User: How does this nanobody sit on its target, a DUF7768 domain-containing protein?

Target: MKKVYICSPYRPTGQNPEAERKRNVEKAQTACRLAIDAGYLPLAPHLYFTQMLNDDELFERFLGMAYGSLWLDEADEMWVIGTELSDGMKQELEYARKKNIPVTMKKV

Starting design: EVQLVESGGGQVETGGSLRLSCQASGSISKIIFVAWFRQRPGKEREFVATILLGGFWTTYGSSVKGRFTISRDNAKSTVYLQMNSLKPEDTAVYYCYAIRKLRHSWGQGTQVTVSS

Structure prediction before any mutation:
Amino acid sequence: MKKVYICSPYRPTGQNPEAERKRNVEKAQTACRLAIDAGYLPLAPHLYFTQMLNDDELFERFLGMAYGSLWLDEADEMWVIGTELSDGMKQELEYARKKNIPVTMKKV
Amino acid sequence: EVQLVESGGGQVETGGSLRLSCQASGSISKIIFVAWFRQRPGKEREFVATILLGGFWTTYGSSVKGRFTISRDNAKSTVYLQMNSLKPEDTAVYYCYAIRKLRHSWGQGTQVTVSS
């Protein structure tokens, strides 16, 4: 079963951070469902590690990013969700290209 | 056990540049990330920049973003902090920091002094 890394935003950037974070989570969940329906194993570190690590605590955020990169190393493909790329998404995309991981842009 | 040794500190005029180095040694095979922190006079230690050693992710504190660049040389087990457009407010002791297997390690610090 092919593994697909879900590259999508998590951290809010606007004035309504709780609503924005909720929408970002829902979009990532929708992308994961699309991956399941297409026969993939979705890898979504920002959905998983943020349940155990406080992304608002600096060191815990860095630890979560480090674990997420290990999951990206295990992926067969990456799906980039949406048209606006956060700084974190841009770095993940660059890393995937450096590792020759195929990248597909997806709308959800 | 990880040993961290900072170097490259010194005195520089406003607008100048310095490059700090952090050499890691000892049991370095599982270091997750390296970061720079600084302690300005009378202030608490604050985050400056970090780089993930398993990837290429970097993050900067808001006061240094656009002026400082963190980078690494894996062959030398060294992380660099290139500091450009220095201001008197950047005067501080700069500390290298690493986590290996959830253990925190700090360097001894290197003094950076930016004169008017």

Advisor: It lies against a helical surface. The binder's Phe33, Phe37, Phe47, Thr50 and Tyr97 cover a hydrophobic patch formed by the target's Leu58, Phe59 and Phe62. In CDR2, Leu52 meets the target's Met65 and Ala66, while the backbone of Thr58 hydrogen-bonds to the target's Gln91. Framework Lys65 forms a salt bridge with the target's Asp87. Numbering is sequential along each chain.

All structures and effects here come from computer predictions, not measurements.

User: The first round combines F33A, F56L and L102R. Phe33 in CDR1 touches the target's Phe59 and Phe62, Phe56 in CDR2 its Tyr95, and Leu102 in CDR3 its Leu63. Assess whether this damages binding.

Advisor: It doesn't; predicted binding is stable. Ala33 keeps only the target's Phe62, Leu56 touches its Tyr95 and Lys98, and Arg102 has no lasting partner. The binder repositions, and new contacts elsewhere may offset the losses. The starting sequence remains the working design.

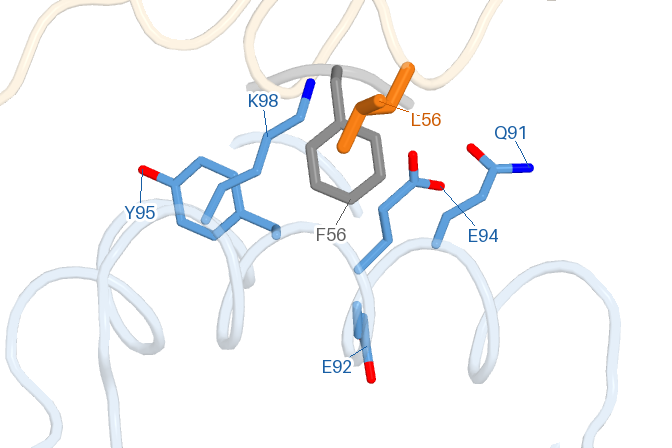
F56L beside the target's Tyr95 and Lys98, with the old side chain gray, the new one orange and target residues blue. Throughout, dashed lines are the polar contacts of just the one model drawn; only those that persist from model to model count as bonds in the text.

User: Next come F33R, L52F and T58V, at residues touching the target's Phe59 and Phe62, Met65 and Ala66, and Gln91, respectively. Should I expect binding to stay intact, or change?

Advisor: Change, for the worse, in the prediction. No reliable placement emerges. A charge against aromatic rings or crowding at position 52 could be responsible, but the mutations aren't separated.

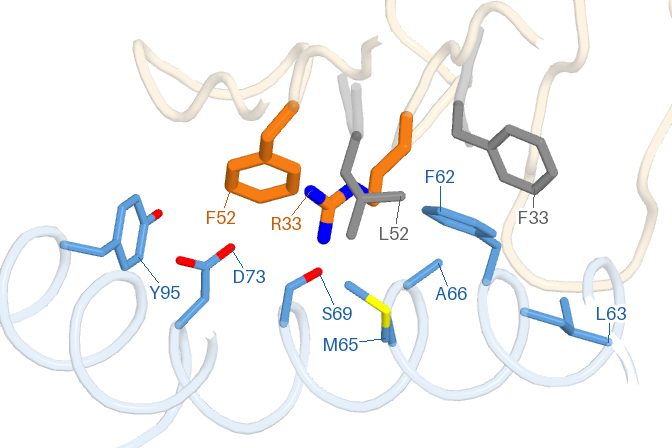
F33R and L52F with the target's Phe62, Met65 and Ala66.

User: F56Y adds a hydroxyl to the ring touching the target's Tyr95. True or false: binding changes very little.

Advisor: True, as modelled. Tyr56 instead rests against the target's Lys98 and hydrogen-bonds to it, apparently an even trade. The mutation isn't kept.

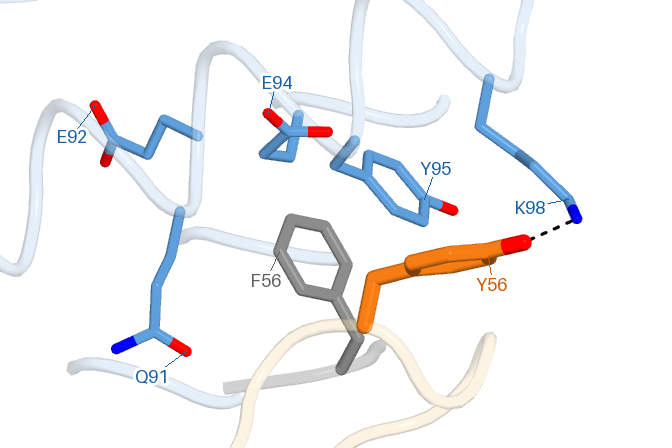
F56Y near the target's Tyr95 and Lys98.

User: W57F shrinks a CDR2 ring that lies against the target's Met65, Ser69, Gln91 and Glu92. Assess whether it damages binding.

Advisor: It doesn't; predicted binding improves. Phe57 keeps those partners, so the smaller ring may fit more comfortably between them. The binder's His104 also gains the target's Phe59, while its Thr59 loses the target's Phe62. W57F enters the working design.

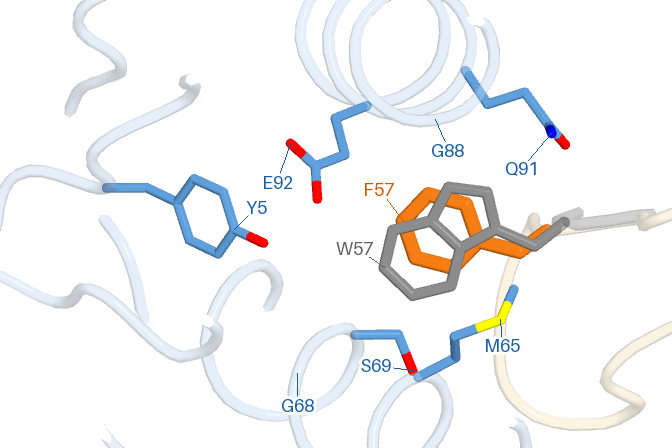
W57F among the target's Met65, Ser69, Gln91 and Glu92.

User: F33K alone replaces the ring facing the target's aromatic patch. Should I expect binding to hold, or change?

Advisor: Change, greatly for the worse, by prediction. The binder finds no convincing position. Since alanine was tolerated here alongside other mutations, the likely problem is burying a charge, more than losing the ring.

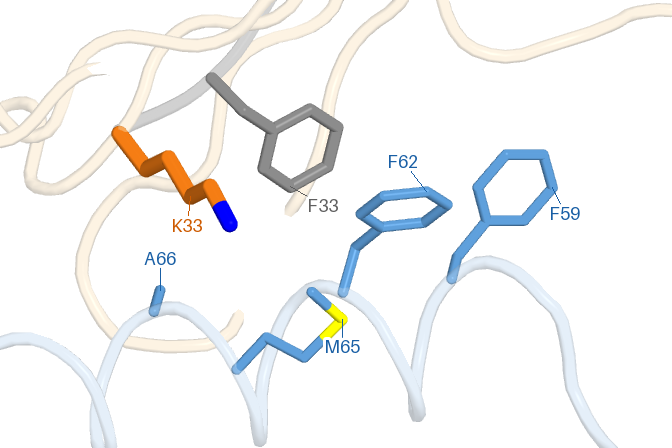
F33K facing the target's Phe59 and Phe62.

User: Now take I32L, L53I and G55Q. Ile32 touches the target's Ala66, Leu53 has no regular partner, and Gly55 grazes the target's Ser69. True or false: binding changes very little.

Advisor: False; computed binding improves, and all three are kept. Gln55 hydrogen-bonds to the target's Ser69 and Asp73 and leans on its Tyr95, which the binder's Phe56 releases. Leu32 makes only light contact and Ile53 none that lasts. Glutamine's amide suits these polar neighbors and plausibly explains the gain, though it isn't tested alone.

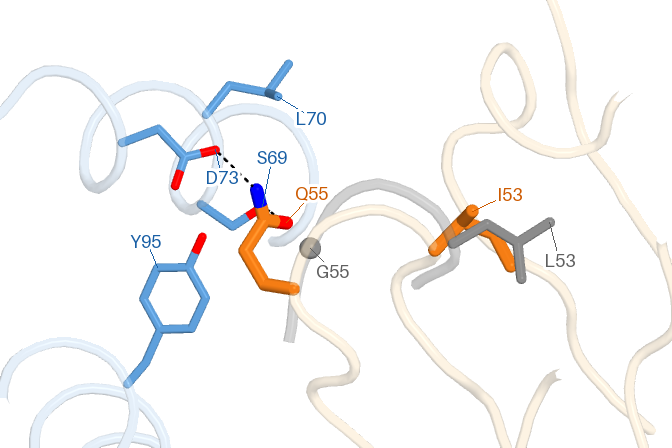
G55Q and L53I near the target's Ser69, Asp73 and Tyr95.

User: In this working design, Phe33 touches the target's Phe62 and Phe56 just brushes its Gln91. Assess whether F33S with F56R damages binding.

Advisor: It does; predicted binding suffers badly, with no dependable arrangement of the complex. A polar serine may suit the hydrophobic patch poorly, but the arginine could contribute too.

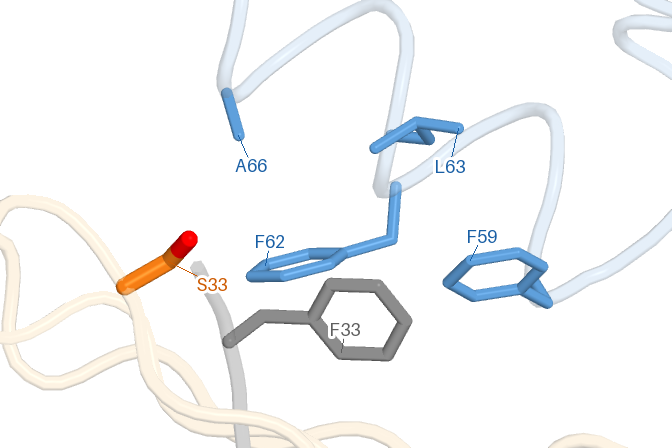
F33S near the target's Phe59 and Phe62.

User: T50V and T59M alter CDR2, where Thr50 touches the target's Phe62 and Thr59 skims its Arg61 and Met65. Should I expect binding to stay intact, or change?

Advisor: Change, much for the worse, in the model. Val50 retains the target's Phe62, and Met59 reaches its Leu58 and Phe62. But the binder moves, and its Phe37, Phe47 and Leu52 each lose a partner. The added hydrophobic bulk may displace a fit that already works.

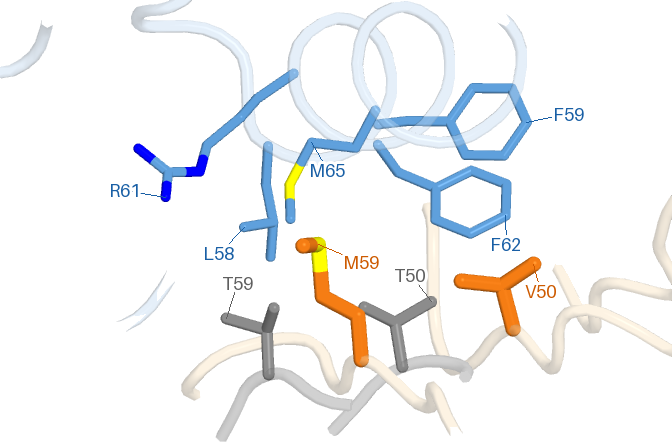
T59M and T50V around the target's Leu58 and Phe62.

User: G54R adds a long side chain where CDR2 makes no consistent contact. True or false: binding changes very little.

Advisor: True, the prediction says. Arg54 forms a salt bridge with the target's Asp73, but water may compete for such an edge pairing. The working design keeps glycine.

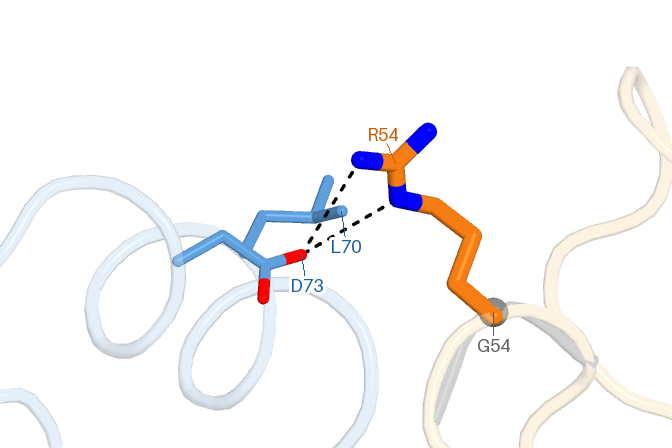
G54R near the target's Leu70 and Asp73.

User: Consider Q55A, F56H and T58I. Gln55 bonds to the target's Ser69 and Asp73, Phe56 brushes its Gln91, and Thr58's backbone bonds to that same glutamine. Assess whether they damage binding.

Advisor: They do; modelled binding suffers. Ala55 touches only the target's Tyr95, and the binder's Phe57 loses the target's Leu72. His56 and Ile58 preserve their predecessors' contacts, so the missing glutamine hydrogen bonds are the leading suspect.

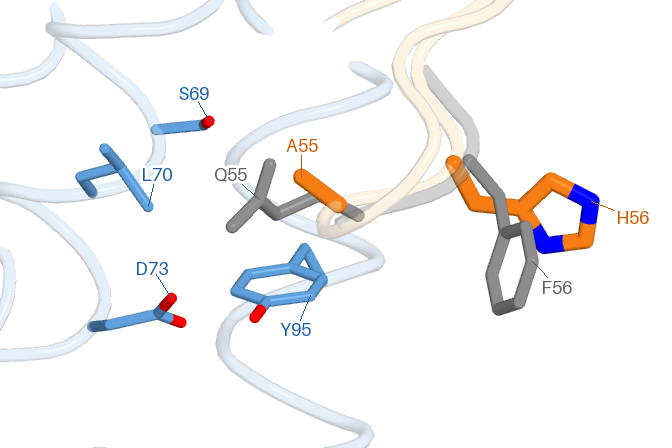
Q55A and F56H near the target's Ser69, Asp73 and Tyr95.

User: What about F57Y, Y97N and L102N? Phe57 now nestles among the target's Ser69, Leu72, Gln91, Glu92 and Tyr95. Tyr97 touches its Phe59, and Leu102 grazes its Leu63. Should I expect binding to hold, or change?

Advisor: Expect a predicted change for the worse. Tyr57 keeps the target's Gln91 but otherwise moves to its Met65 and Gly88, and the binder's Gln55 loses its bond to the target's Ser69. The hydroxyl may fit poorly, though both asparagines also put polar groups against hydrophobic partners.

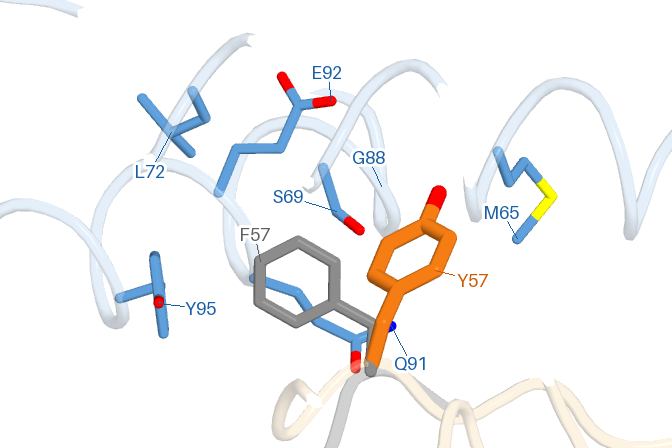
F57Y among the target's Met65, Leu72, Gly88 and Gln91.

User: Q55Y, F57Y and L102A change the glutamine bonded to the target's Ser69 and Asp73, that nestled ring, and the leucine near its Leu63. True or false: binding changes very little.

Advisor: False; predicted binding deteriorates sharply. Tyr55 touches the target's Ser69 and Tyr95 without the hydrogen bonds. Tyr57 bonds to its Gln91 but again leaves its Leu72, and Ala102 loses contact. Disrupting both CDR2 positions probably compounds the cost.

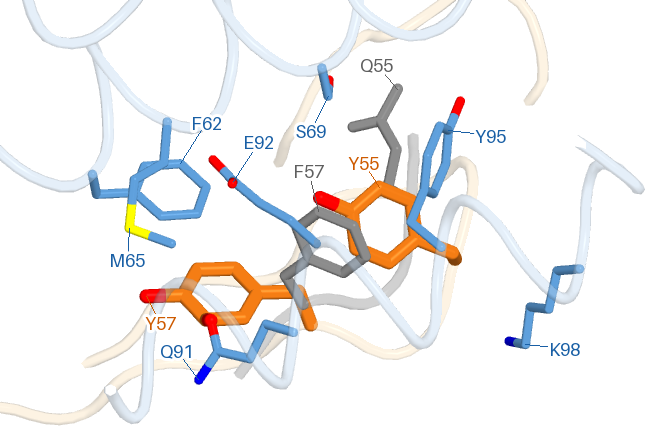
F57Y and Q55Y near the target's Ser69, Gln91 and Tyr95.

User: F33M, F57G and L102F replace the ring on the target's Phe62, the ring by its Leu72, and the leucine by its Leu63. Assess whether this damages binding.

Advisor: It does; computed binding suffers. Met33 spreads across the target's Phe59, Phe62, Leu63 and Ala66, but Gly57 makes only faint contact, Phe102 finds no partner, and the binder slides. Emptying the space at position 57 likely outweighs anything methionine adds.

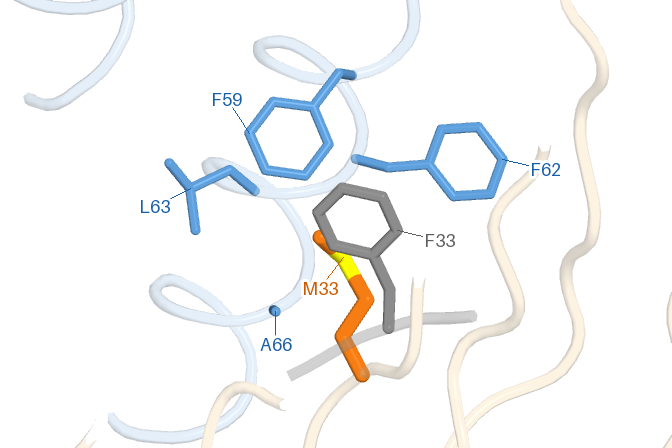
F33M against the target's Phe59, Phe62, Leu63 and Ala66.

User: F33V, Q55L and F57T alter the contacts with the target's Phe62, its Ser69 and Asp73, and the pocket around its Leu72. Should I expect binding to stay intact, or change?

Advisor: Change, severely for the worse, as predicted. No trustworthy complex emerges. Two rings and a hydrogen-bonding amide vanish together, so no single mutation can be blamed.

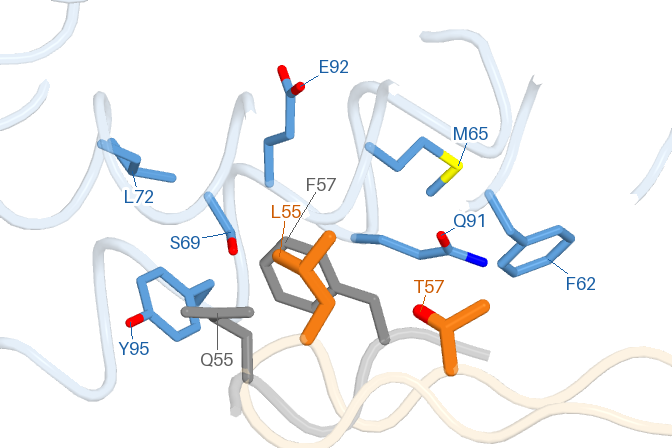
Q55L and F57T near the target's Ser69, Leu72 and Tyr95.

User: Here are F56G and I99L. Phe56 only brushes the target's Gln91, and Ile99 in CDR3 has no stable partner. True or false: binding changes very little.

Advisor: False; predicted binding improves, and both join the working design. Leu99 reaches the target's Leu63, a natural hydrophobic match, while Gly56 still brushes its Gln91. Glycine might also relax the CDR2 turn, and either mutation could supply the gain.

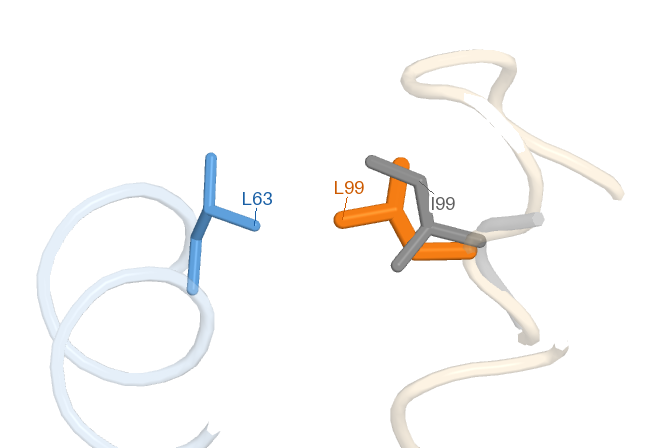
I99L beside the target's Leu63.

User: K30S removes a CDR1 charge that has no regular target contact. Assess whether it damages binding.

Advisor: It doesn't; modelled binding is stable. Ser30 stays clear of the target too, which probably explains the indifference, although the binder's Leu99 loses the target's Leu63. It isn't adopted.

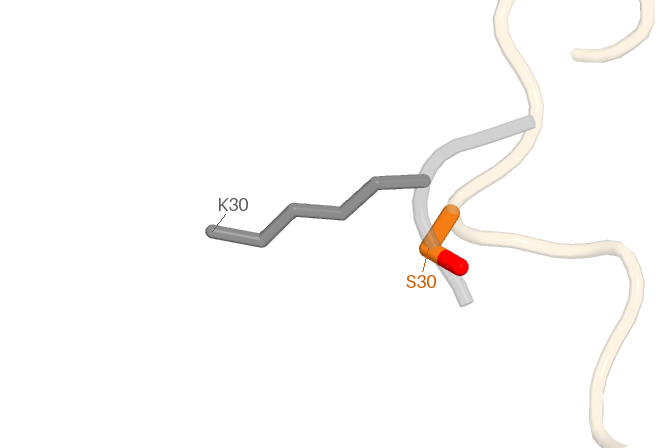
K30S, with no target residue near enough to draw.

User: I28L changes another CDR1 residue lying off the interface. Should I expect binding to hold, or change?

Advisor: Predicted binding holds. Leu28 also finds no partner, so the altered branching likely matters little. The working design keeps isoleucine.

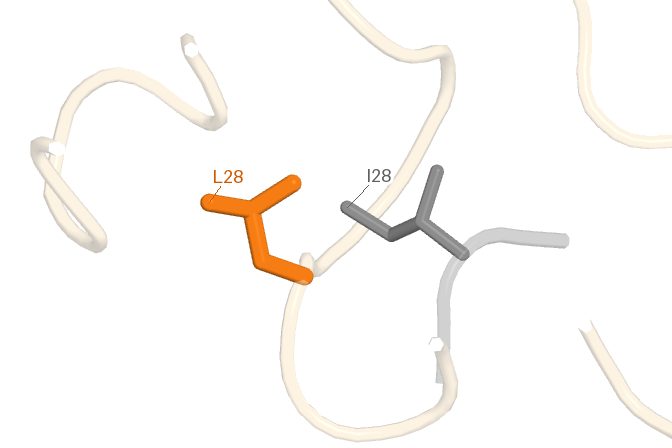
I28L, with the old binder overlaid on the new pose and no target residue near enough to draw.

User: H104Q replaces a CDR3 histidine that now lacks any lasting target contact. True or false: binding changes very little.

Advisor: True, as computed, and it isn't kept. Gln104 gains nothing. The binder's Leu99 again loses the target's Leu63 without evident cost, suggesting that contact is marginal.

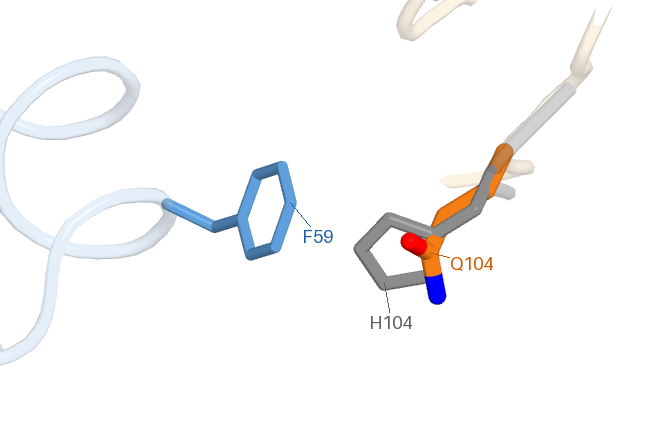
H104Q near the target's Phe59.

User: Which design comes out best overall?

Advisor: The one carrying I32L, L53I, G55Q, F56G, W57F and I99L. Its predicted binding is far better than the start's, and its interface is modelled with confidence.

Final design: EVQLVESGGGQVETGGSLRLSCQASGSISKILFVAWFRQRPGKEREFVATILIGQGFTTYGSSVKGRFTISRDNAKSTVYLQMNSLKPEDTAVYYCYALRKLRHSWGQGTQVTVSS

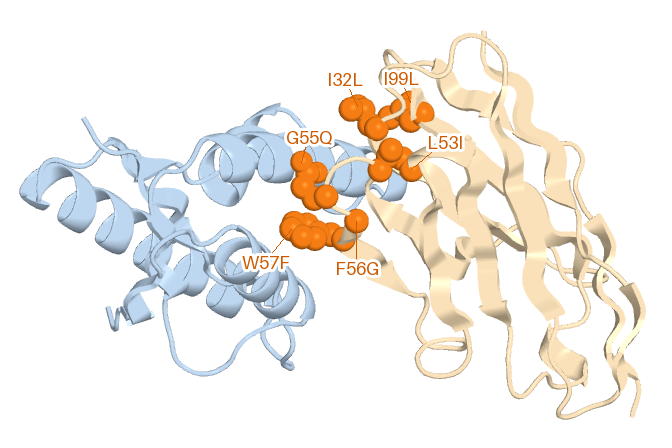
The final complex, with the target pale blue, the binder pale orange and side chains differing from the start as orange spheres.

User: What does this target want from a binder?

Advisor: The predictions favor hydrophobic cover for the target's Leu58, Phe59, Phe62 and Leu63, supplied by the binder's Phe33, Phe37, Phe47, Thr50, Tyr97, Leu99, Leu102 and Trp106. Its Leu52 covers the target's Met65 and Ala66.

At binder position 57, phenylalanine beats tryptophan, and every combination with tyrosine, glycine or threonine there fares worse. At 55, glutamine appears best suited to bond with the target's Ser69 and Asp73. The binder's Thr58 backbone bond and Lys65 salt bridge persist, while positions 28, 30, 54, 56 and 104 tolerate some change.

The predictions argue against a positive charge at binder position 33 and against pairing Val50 with Met59. They also give little reward for an added salt bridge or hydrogen bond at the edge, so preserve the hydrophobic fit and the Gln55 and Phe57 contacts first.